Editing a minibinder against a YceI-like protein from Flavobacteriales

The surface covered by the binder was a mostly helical patch on a lipid/polyisoprenoid-binding YceI-like domain-containing protein from Flavobacteriales. It combined methionine, isoleucine and small residues with a scattering of charged side chains. Every structure and binding outcome described here came from a model, and none was measured.

Target sequence: MKKIAIVLGVVCLTTFSCTENKVEENVNKPIEEVVVTQEEPSDIVDGVVKNSVVKWIGFKTTEKLAVNGTFDAVQVTDTKEGTTPEQVLEGAKVRVVVSSINSGAEDRDGKLKMILFGAMENTADIYGVINFKGGKTYITFTLNNVSKEYEVASKFENNVFTINTTVDLANFNANAAVEALNTACGDLHKGADGVTKTWSEVEIEGSIEFSEEFGK

Starting binder, 92 residues: MFFEQYFSREFIRRERGYLEEFFEEYPLEFFKEYLRRALESDERFTAKDLEMGYHAALYLQYLEYEDPEGYDEELEELIRRYLRKLRRQRRQ

Co-folded model of the target and the binder:
């Protein structure tokens, strides 16, 4: 039986390097819910992260036209001493400040904040917890009072740790929120066929730039 | 407080001129009357209902940050009811 099946508070095999250009389909289904009941002694340090940002791509109309944006206020805490990104980021907590959403259009940002996120619960912040297992990167997202673990693509280049995944808001009980946004956006989300549509799938790229280079 | 999760102080400060002009045309009582009517219906919110709810919340957050003596607790409760209806509004 595999000894690495211990899930709660996993301080697992930390031998991972960044996964380079891993083209795994991001699984829209959560792998596992995580209940955190353990507190491990830790060598948590502050100030290891210089900058972090989340980029998102939403989609509208039946043609699935992209709408690009960011969250500009992203905080990473519970980092550790280490000589690799994986060692530093194991168990790290990512706080995404929803009011920092930026699509380049203030009216769209307002509708996203009050209508999309306003139709959800406890959404001042979106949280992620980073874990590494079996050479793979996982993020436990918490949104709308729902926590789900996703396997994500990751890479480390130019002192920046980057993850990529696709998240379906339906997995976070947010279909009503997506529909409310779709109604509020009306003609802006209407395609050539006259159908108003807002997709629940969102592409996510999270980036963490470290304060100091590893191995220097 | 309650609405700081939707609007930062920096955002409210940046939009101050727009908000003041808008709220001269749509004073606090208009939002309260609008929301009372919208919340008594069992029908899904229209696009206008969603726009008015958005602006009502923005107004309340503006009051909290820029004119706290004008903060209106009845409007806050109406917006809480608005958010609950949004969450219940299903596509079935």
């Amino acid at each position: 039986m595999k000894k690495i099946a211990i899930v709660l508070g996993v301080v697992c095999l930390t031998t991972f390097s960044c996964t380079e250009n891993k083209v795994e389909e991001n699984v829209n289904k959560p792998i596992e819910e995580v209940v955190v009941t353990q507190e491990e002694p830790s060598d948590i340090v502050d100030g290891v992260v210089k900058n972090s940002v989340v980029k998102w791509i939403g989609f509208k109309t039946t043609e699935k036209l992209a709408v690009n944006g960011t969250f500009d206020a992203v905080q990473v805490t519970d980092t550790k001493e280490g000589t690799t990104p994986e060692q530093v980021l194991e168990g790290a907590k990512v706080r995404v400040v929803v009011s920092s959403i930026n699509s380049g259009a203030e009216d769209r940002d307002g509708k996203l904040k009050m209508i999309l996120f306003g139709a959800m619960e406890n959404t001042a912040d979106i949280y992620g917890v980073i874990n590494f297992k079996g050479g793979k990167t996982y993020i436990t997202f918490t949104l709308n009072n729902v926590s789900k673990e996703y396997e994500v693509a990751s890479k480390f280049e130019n002192n920046v740790f980057t993850i990529n995944t696709t998240v379906d808001l339906a997995n976070f009980n947010a279909n009503a929120a997506v529909e409310a946004l779709n109604t509020a956006c009306g003609d802006l989300h209407k395609g050539a066929d006259g159908v108003t549509k807002t997709w629940s799938e969102v592409e996510i790229e999270g980036s963490i730039e470290f304060s100091e280079e590893f191995g220097k | 407080m309650f609405f700081e999760q939707y609007f930062s102080r920096e955002f409210i400060r940046r939009e101050r001129g727009y908000l003041e002009e808008f709220f001269e045309e749509y004073p606090l009582e208009f939002f309260k009357e609008y929301l009372r009517r919208a919340l008594e219906s069992d029908e899904r919110f229209t696009a206008k209902d969603l726009e008015m709810g958005y602006h009502a919340a923005l107004y309340l957050q503006y009051l909290e940050y820029e004119d706290p003596e004008g903060y209106d607790e009845e409007l806050e409760e109406l917006i809480r009811r608005y958010l609950r209806k949004l969450r219940r509004q299903r596509r079935q």

At the start, binder residues Y6 and F7 in the opening loop, Y54 and A57 in helix 3, and L83 in helix 4 surrounded the target's M114. The binder's L50 lay against target I115, T183 and A184, while its L86 and R87 covered A119. Binder R14 formed a salt bridge with target E106, close to the like charge of binder E15.

Each round edited the best design so far, called the reference, and was compared with it. All edited positions below belong to the binder.

Round 1, F7→M + L86→D, underperformed the starting design in silico. F7 had touched target M114 and L86 had rested on A119, but the variant could not be placed reliably. Putting a charged aspartate against a nonpolar alanine was a plausible cost, although the loss of the ring at position 7 may also have mattered.

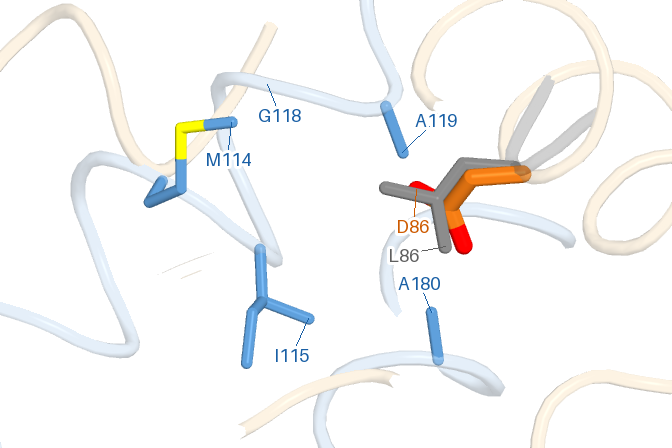
L86→D overlaid on the reference pose near target M114, I115 and A119, with the old side chain gray, the new one orange and target residues blue. These views use one predicted model apiece and draw its polar contacts as dashes; the text counts only contacts that most of the models share.

Round 2 tried S8→L + F45→I, which underperformed in silico. S8 in the opening loop had made no consistent contact, and F45, in another loop, had only grazed target T183. The variant had no dependable binding geometry, and such sparse contacts did not explain why.

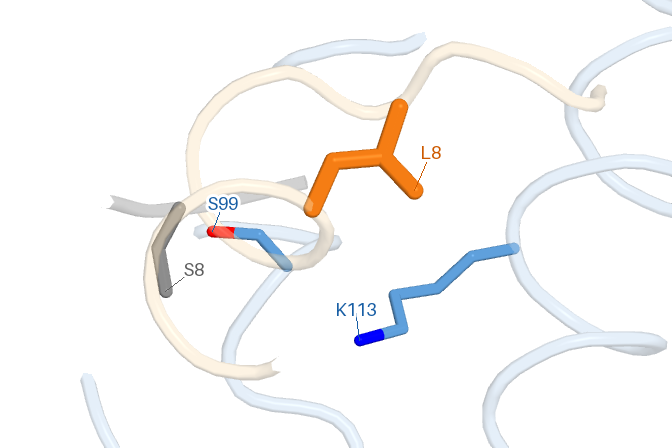
S8→L overlaid on the reference pose near target S99 and K113.

In round 3, K48→E + L50→Y outperformed the starting design in silico by a wide margin. Position 48 in helix 3 had no lasting target contact before or after. Y50 kept the leucine's contacts with target I115, T183 and A184 and added A180, suggesting that a broad ring suited this shallow patch of mostly small side chains. The binder also shifted: its E51 paired with target K111, Y54 reached D107, and Q5 gained a backbone hydrogen bond to K113. Both edits were carried into the new reference.

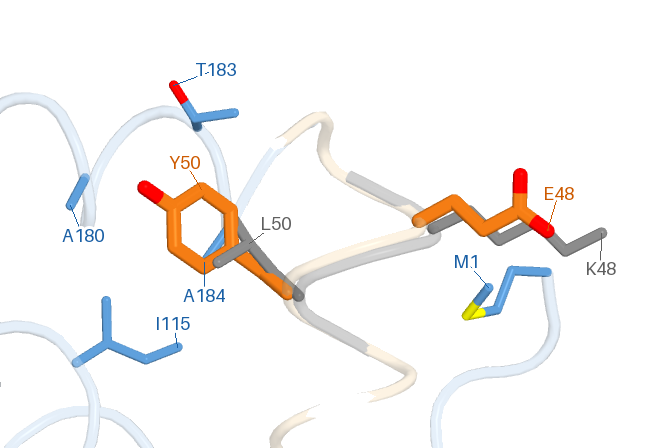
L50→Y and K48→E with target I115, A180, T183 and A184, the earlier binder overlaid on the new pose.

Round 4, Y6→Q + Y50→G + E51→Y, underperformed heavily in silico. In the reference, Y6 lay against target K113 and M114, Y50 covered the patch around A180, and E51 formed the salt bridge to K111. Removing both rings and the charge left no trustworthy pose, and the cost could not be divided among them.

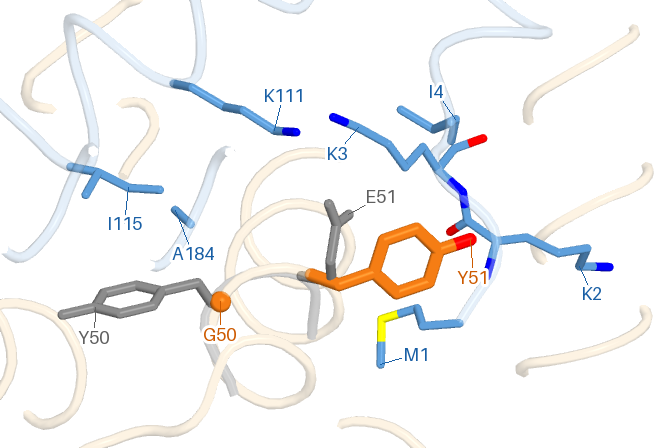
E51→Y and Y50→G overlaid on the reference pose near target K111, I115 and A184.

With M1→K + Y50→L, round 5 underperformed in silico. Position 1 stayed clear of the target. Leucine still touched target A180, T183 and A184 but missed I115. In the shifted pose, binder L86 lost G118, while F22 gained V7 and Y54 hydrogen-bonded to D107. Since E48 was still present, this pointed to the tyrosine as the likelier source of the gain in round 3.

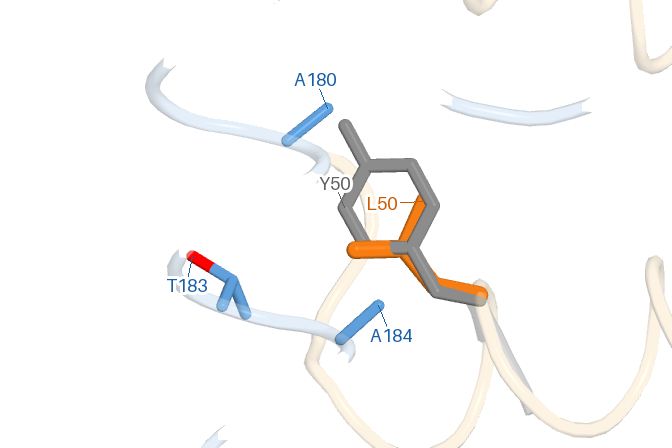
Y50→L with target A180, T183 and A184, the reference binder overlaid on the new pose.

Round 6 made E51→D + L58→F in helix 3 and greatly underperformed in silico. The variant's placement was uncertain. The shorter aspartate may have struggled to reach target K111, or phenylalanine may have crowded the binder at position 58, which had held no regular target contact.

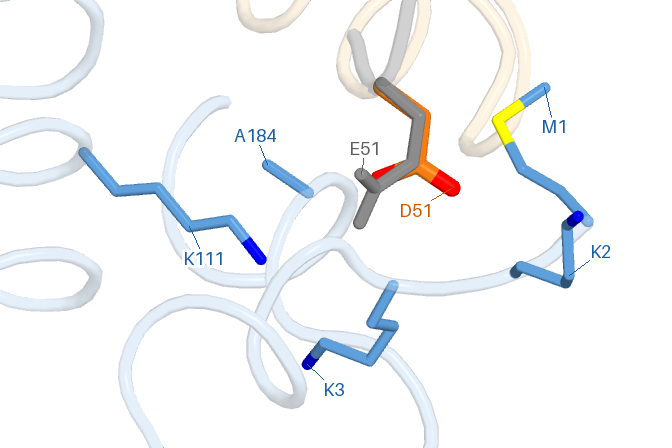
E51→D overlaid on the reference pose near target K111 and A184.

Round 7, Y6→F + F30→D + G70→E, outperformed the reference in silico. F6 kept the tyrosine's backbone hydrogen bond to target K113 and its packing against K113 and M114, so the hydroxyl appeared dispensable. Positions 30, in helix 2, and 70, in a loop, remained off the interface. As the pose moved, binder F7 met target G110, F11 met D107, and R90 hydrogen-bonded to the A119 backbone. The binder lost its E51 salt bridge, along with the contacts from Y54 to G110 and L83 to M114. No single edit could be credited, and all three entered the new reference.

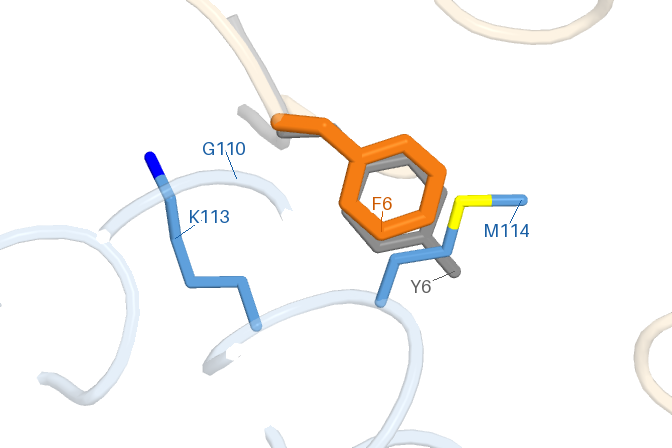
Y6→F beside target G110, K113 and M114.

Round 8 brought S8→M + R90→L, and the variant underperformed badly in silico. By then S8 hydrogen-bonded to target E106, while R90 in helix 4 bound both the A119 backbone and the charge of E121. Neither nonpolar replacement could supply those side-chain bonds, which may explain why no convincing pose emerged.

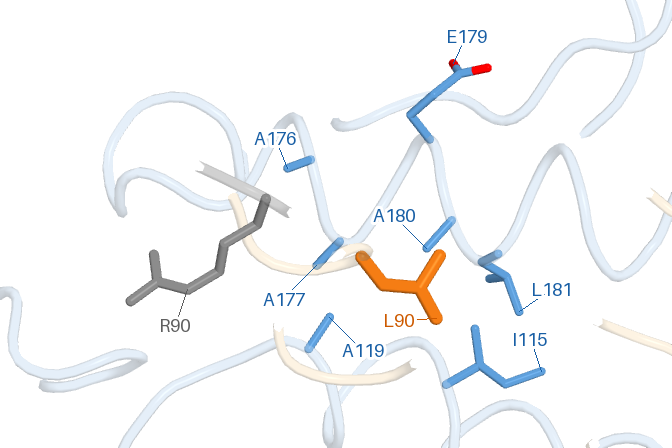
R90→L overlaid on the reference pose near target I115, A119 and A180.

Y54→F + Y82→R, in round 9, underperformed by a wide margin in silico. Y54 had lain against target D107 and K111, whereas F54 touched G110 in a shifted pose. Y82 in helix 4 had covered M114, and arginine made no stable contact. Tyrosine's polar tip may suit the charged neighbors at 54, and its ring the methionine at 82.

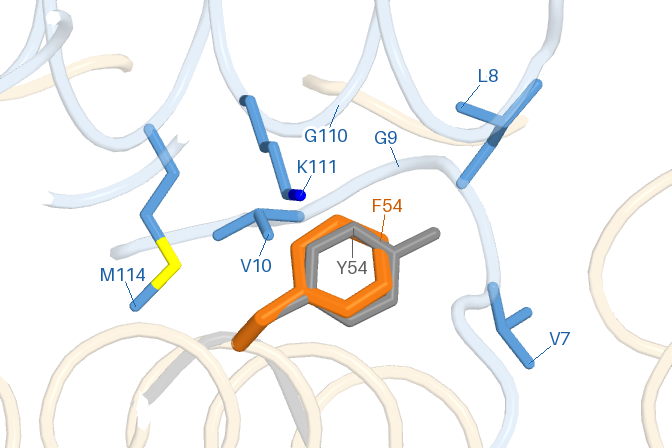
Y54→F with target G110, K111 and M114, the reference binder overlaid on the new pose.

Round 10, F11→Y + Y50→H + L83→K, strongly underperformed in silico. F11 in helix 1 had rested on target E106 and D107, and L83 had only brushed M114. The variant could not be positioned with confidence. Histidine offered a smaller, more polar ring to the patch around target I115, one possible cause among the three edits.

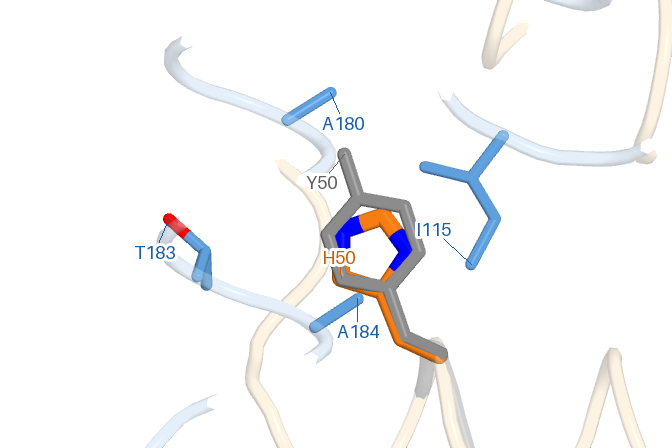
Y50→H overlaid on the reference pose near target I115, A180, T183 and A184.

In round 11, F6→A + R14→K + Y82→E underperformed severely in silico. The edits removed the rings at 6 and 82 from target M114 and changed the salt-bridge partner of E106. No reliable pose resulted. Because lysine kept the positive charge, the lost cover over the methionine seemed the likelier problem.

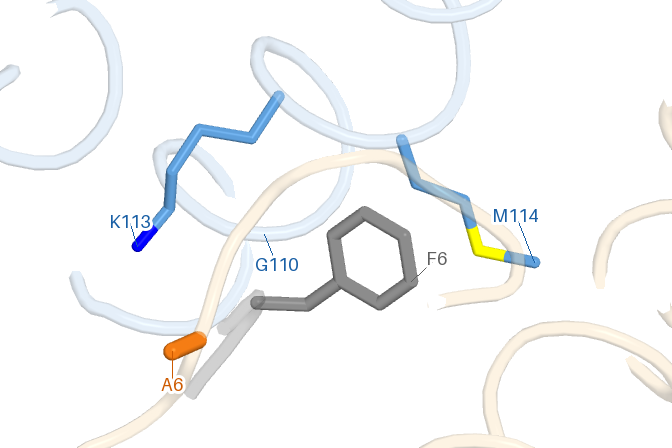
F6→A overlaid on the reference pose near target G110, K113 and M114.

Round 12 combined F11→W + Y50→R + A57→I and underperformed greatly in silico. The model gave no clear placement. Arginine brought charge to a largely nonpolar patch, while tryptophan and isoleucine added bulk where F11 had met target E106 and D107 and A57 had met M114. Either mismatch or crowding could have been responsible.

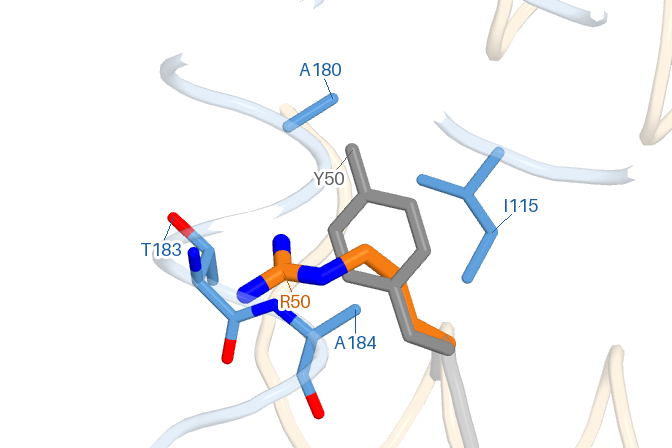
Y50→R overlaid on the reference pose near target I115, A180, T183 and A184.

Y50→M + R87→Q left round 13 underperforming by a large margin in silico. Methionine retained target A180 and A184 but lost I115 and T183. Q87 in helix 4 kept the arginine's contact with A119 and added hydrogen bonds to the backbone of G118 and M120. In the shifted pose, binder L83 regained M114 and L86 lost G118. The added bonds apparently could not offset the lost packing.

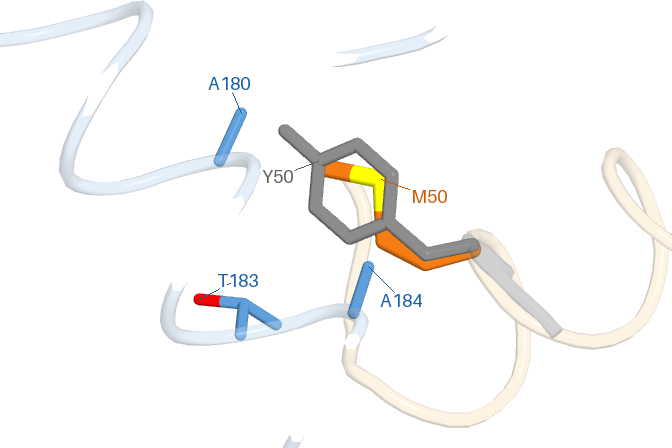
Y50→M with target A180, T183 and A184, the reference binder overlaid on the new pose.

Round 14, Y50→I + R87→F, also underperformed heavily in silico. Y50 had bridged target I115 and A180, and R87 had lain on A119, but the variant's pose was unresolved. A short, branched isoleucine probably covered less than tyrosine, though the ring at 87 may have contributed.

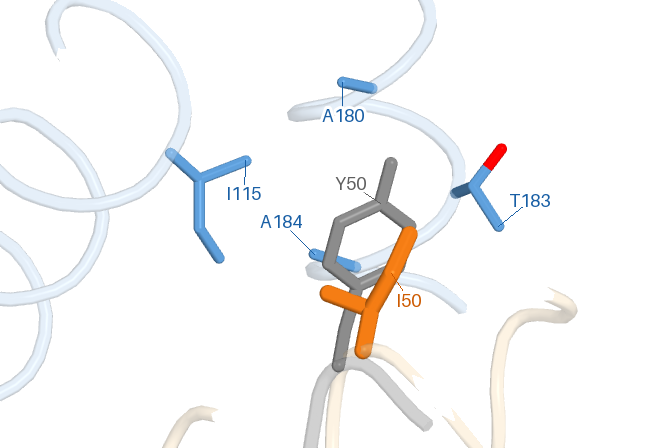
Y50→I overlaid on the reference pose near target I115, A180, T183 and A184.

In round 15, F7→W + F11→I + G53→I sharply underperformed in silico. W7 touched target G110 as phenylalanine had, I11 kept E106 but lost D107, and position 53 in helix 3 still only skimmed M114. The binder moved, loosening helix 4, where L86 left target G118 and R90 lost its packing against E121. Those losses perhaps outweighed the gains, which included the restored salt bridge from binder E51 to K111.

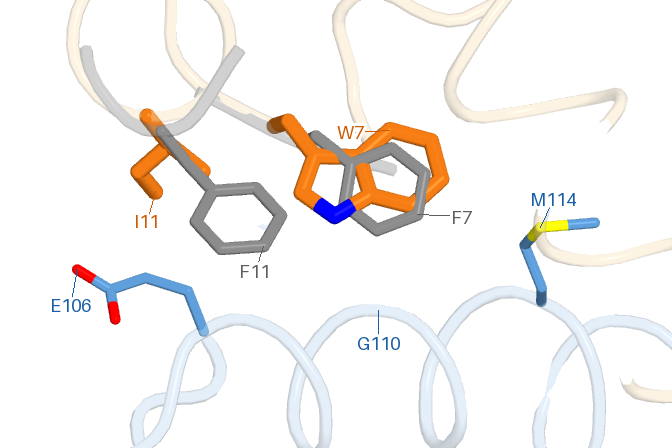
F7→W and F11→I with target E106, G110 and M114, the reference binder overlaid on the new pose.

Round 16 tested F11→K + A47→S + Y54→H, which underperformed substantially in silico. A47 in helix 3 had made only glancing contact with target T183, but F11 and Y54 had both covered D107. Although lysine might seem suited to the acidic E106 and D107, no credible pose was found. Broad rings may have mattered more here than opposite charge.

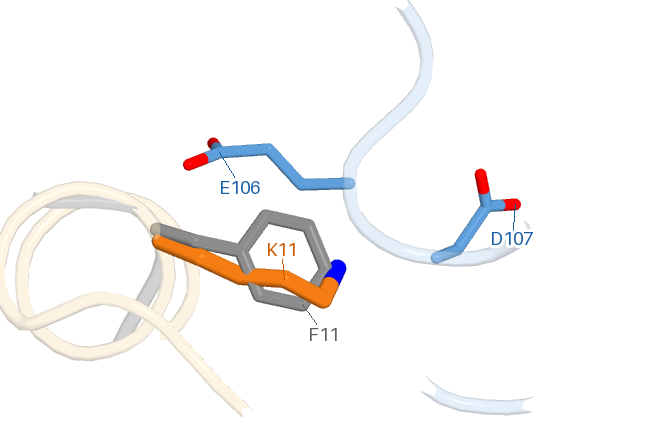
F11→K overlaid on the reference pose near target E106 and D107.

Round 17, Y50→L + R90→Y, underperformed by a wide margin in silico. Leucine touched only target T183 and A184. Y90 gave up the arginine's bonds to A119 and E121 and settled against A176, E179 and A180. The shifted binder gained salt bridges from R44 to target E179 and from E51 to K111, while F11 lost D107. The larger drop than in round 5 suggested a cost at position 90, although the references differed.

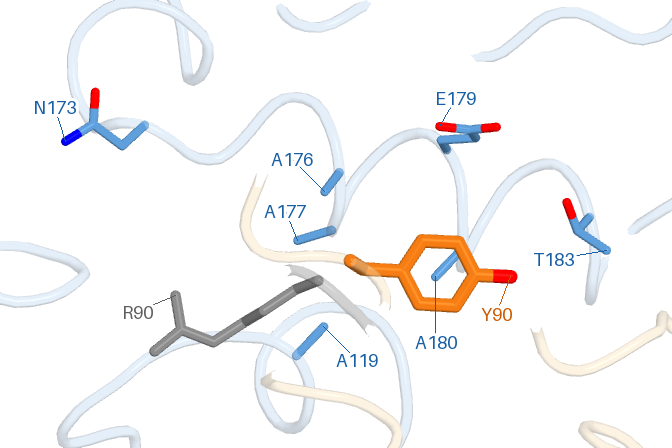
R90→Y beside target A119, A176, E179 and A180.

The best design overall was the one from round 7, carrying Y6→F + F30→D + K48→E + L50→Y + G70→E. It far outperformed the starting design in silico, with a confidently predicted interface.

Final binder: MFFEQFFSREFIRRERGYLEEFFEEYPLEDFKEYLRRALESDERFTAEDYEMGYHAALYLQYLEYEDPEEYDEELEELIRRYLRKLRRQRRQ

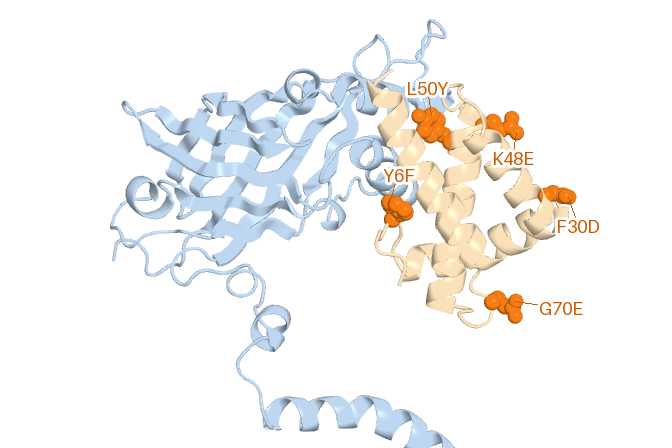
The final complex, with the target pale blue, the binder pale orange and side chains that differ from the start shown as orange spheres.

For this target, the predictions favored a broad aromatic side chain at binder position 50, where tyrosine spanned target I115, A180, T183 and A184. Every variant that replaced it did worse, though each carried other edits. The predictions also favored nonpolar cover for target M114 from binder F6, A57 and Y82, with F7 against G110 and L86 against I115, G118 and A119. Binder F11 and Y54 supplied rings over target D107, and R87 rested on A119.

At the polar edges, the favored design had binder S8 and R14 bonded to target E106, and R90 bonded to E121 and the A119 backbone. The changes to avoid, by these predictions, were shrinking the interface rings, putting charge against the nonpolar patches, and removing those polar partners. Extra hydrogen bonds or salt bridges did not rescue predicted binding in variants that had given up packing elsewhere.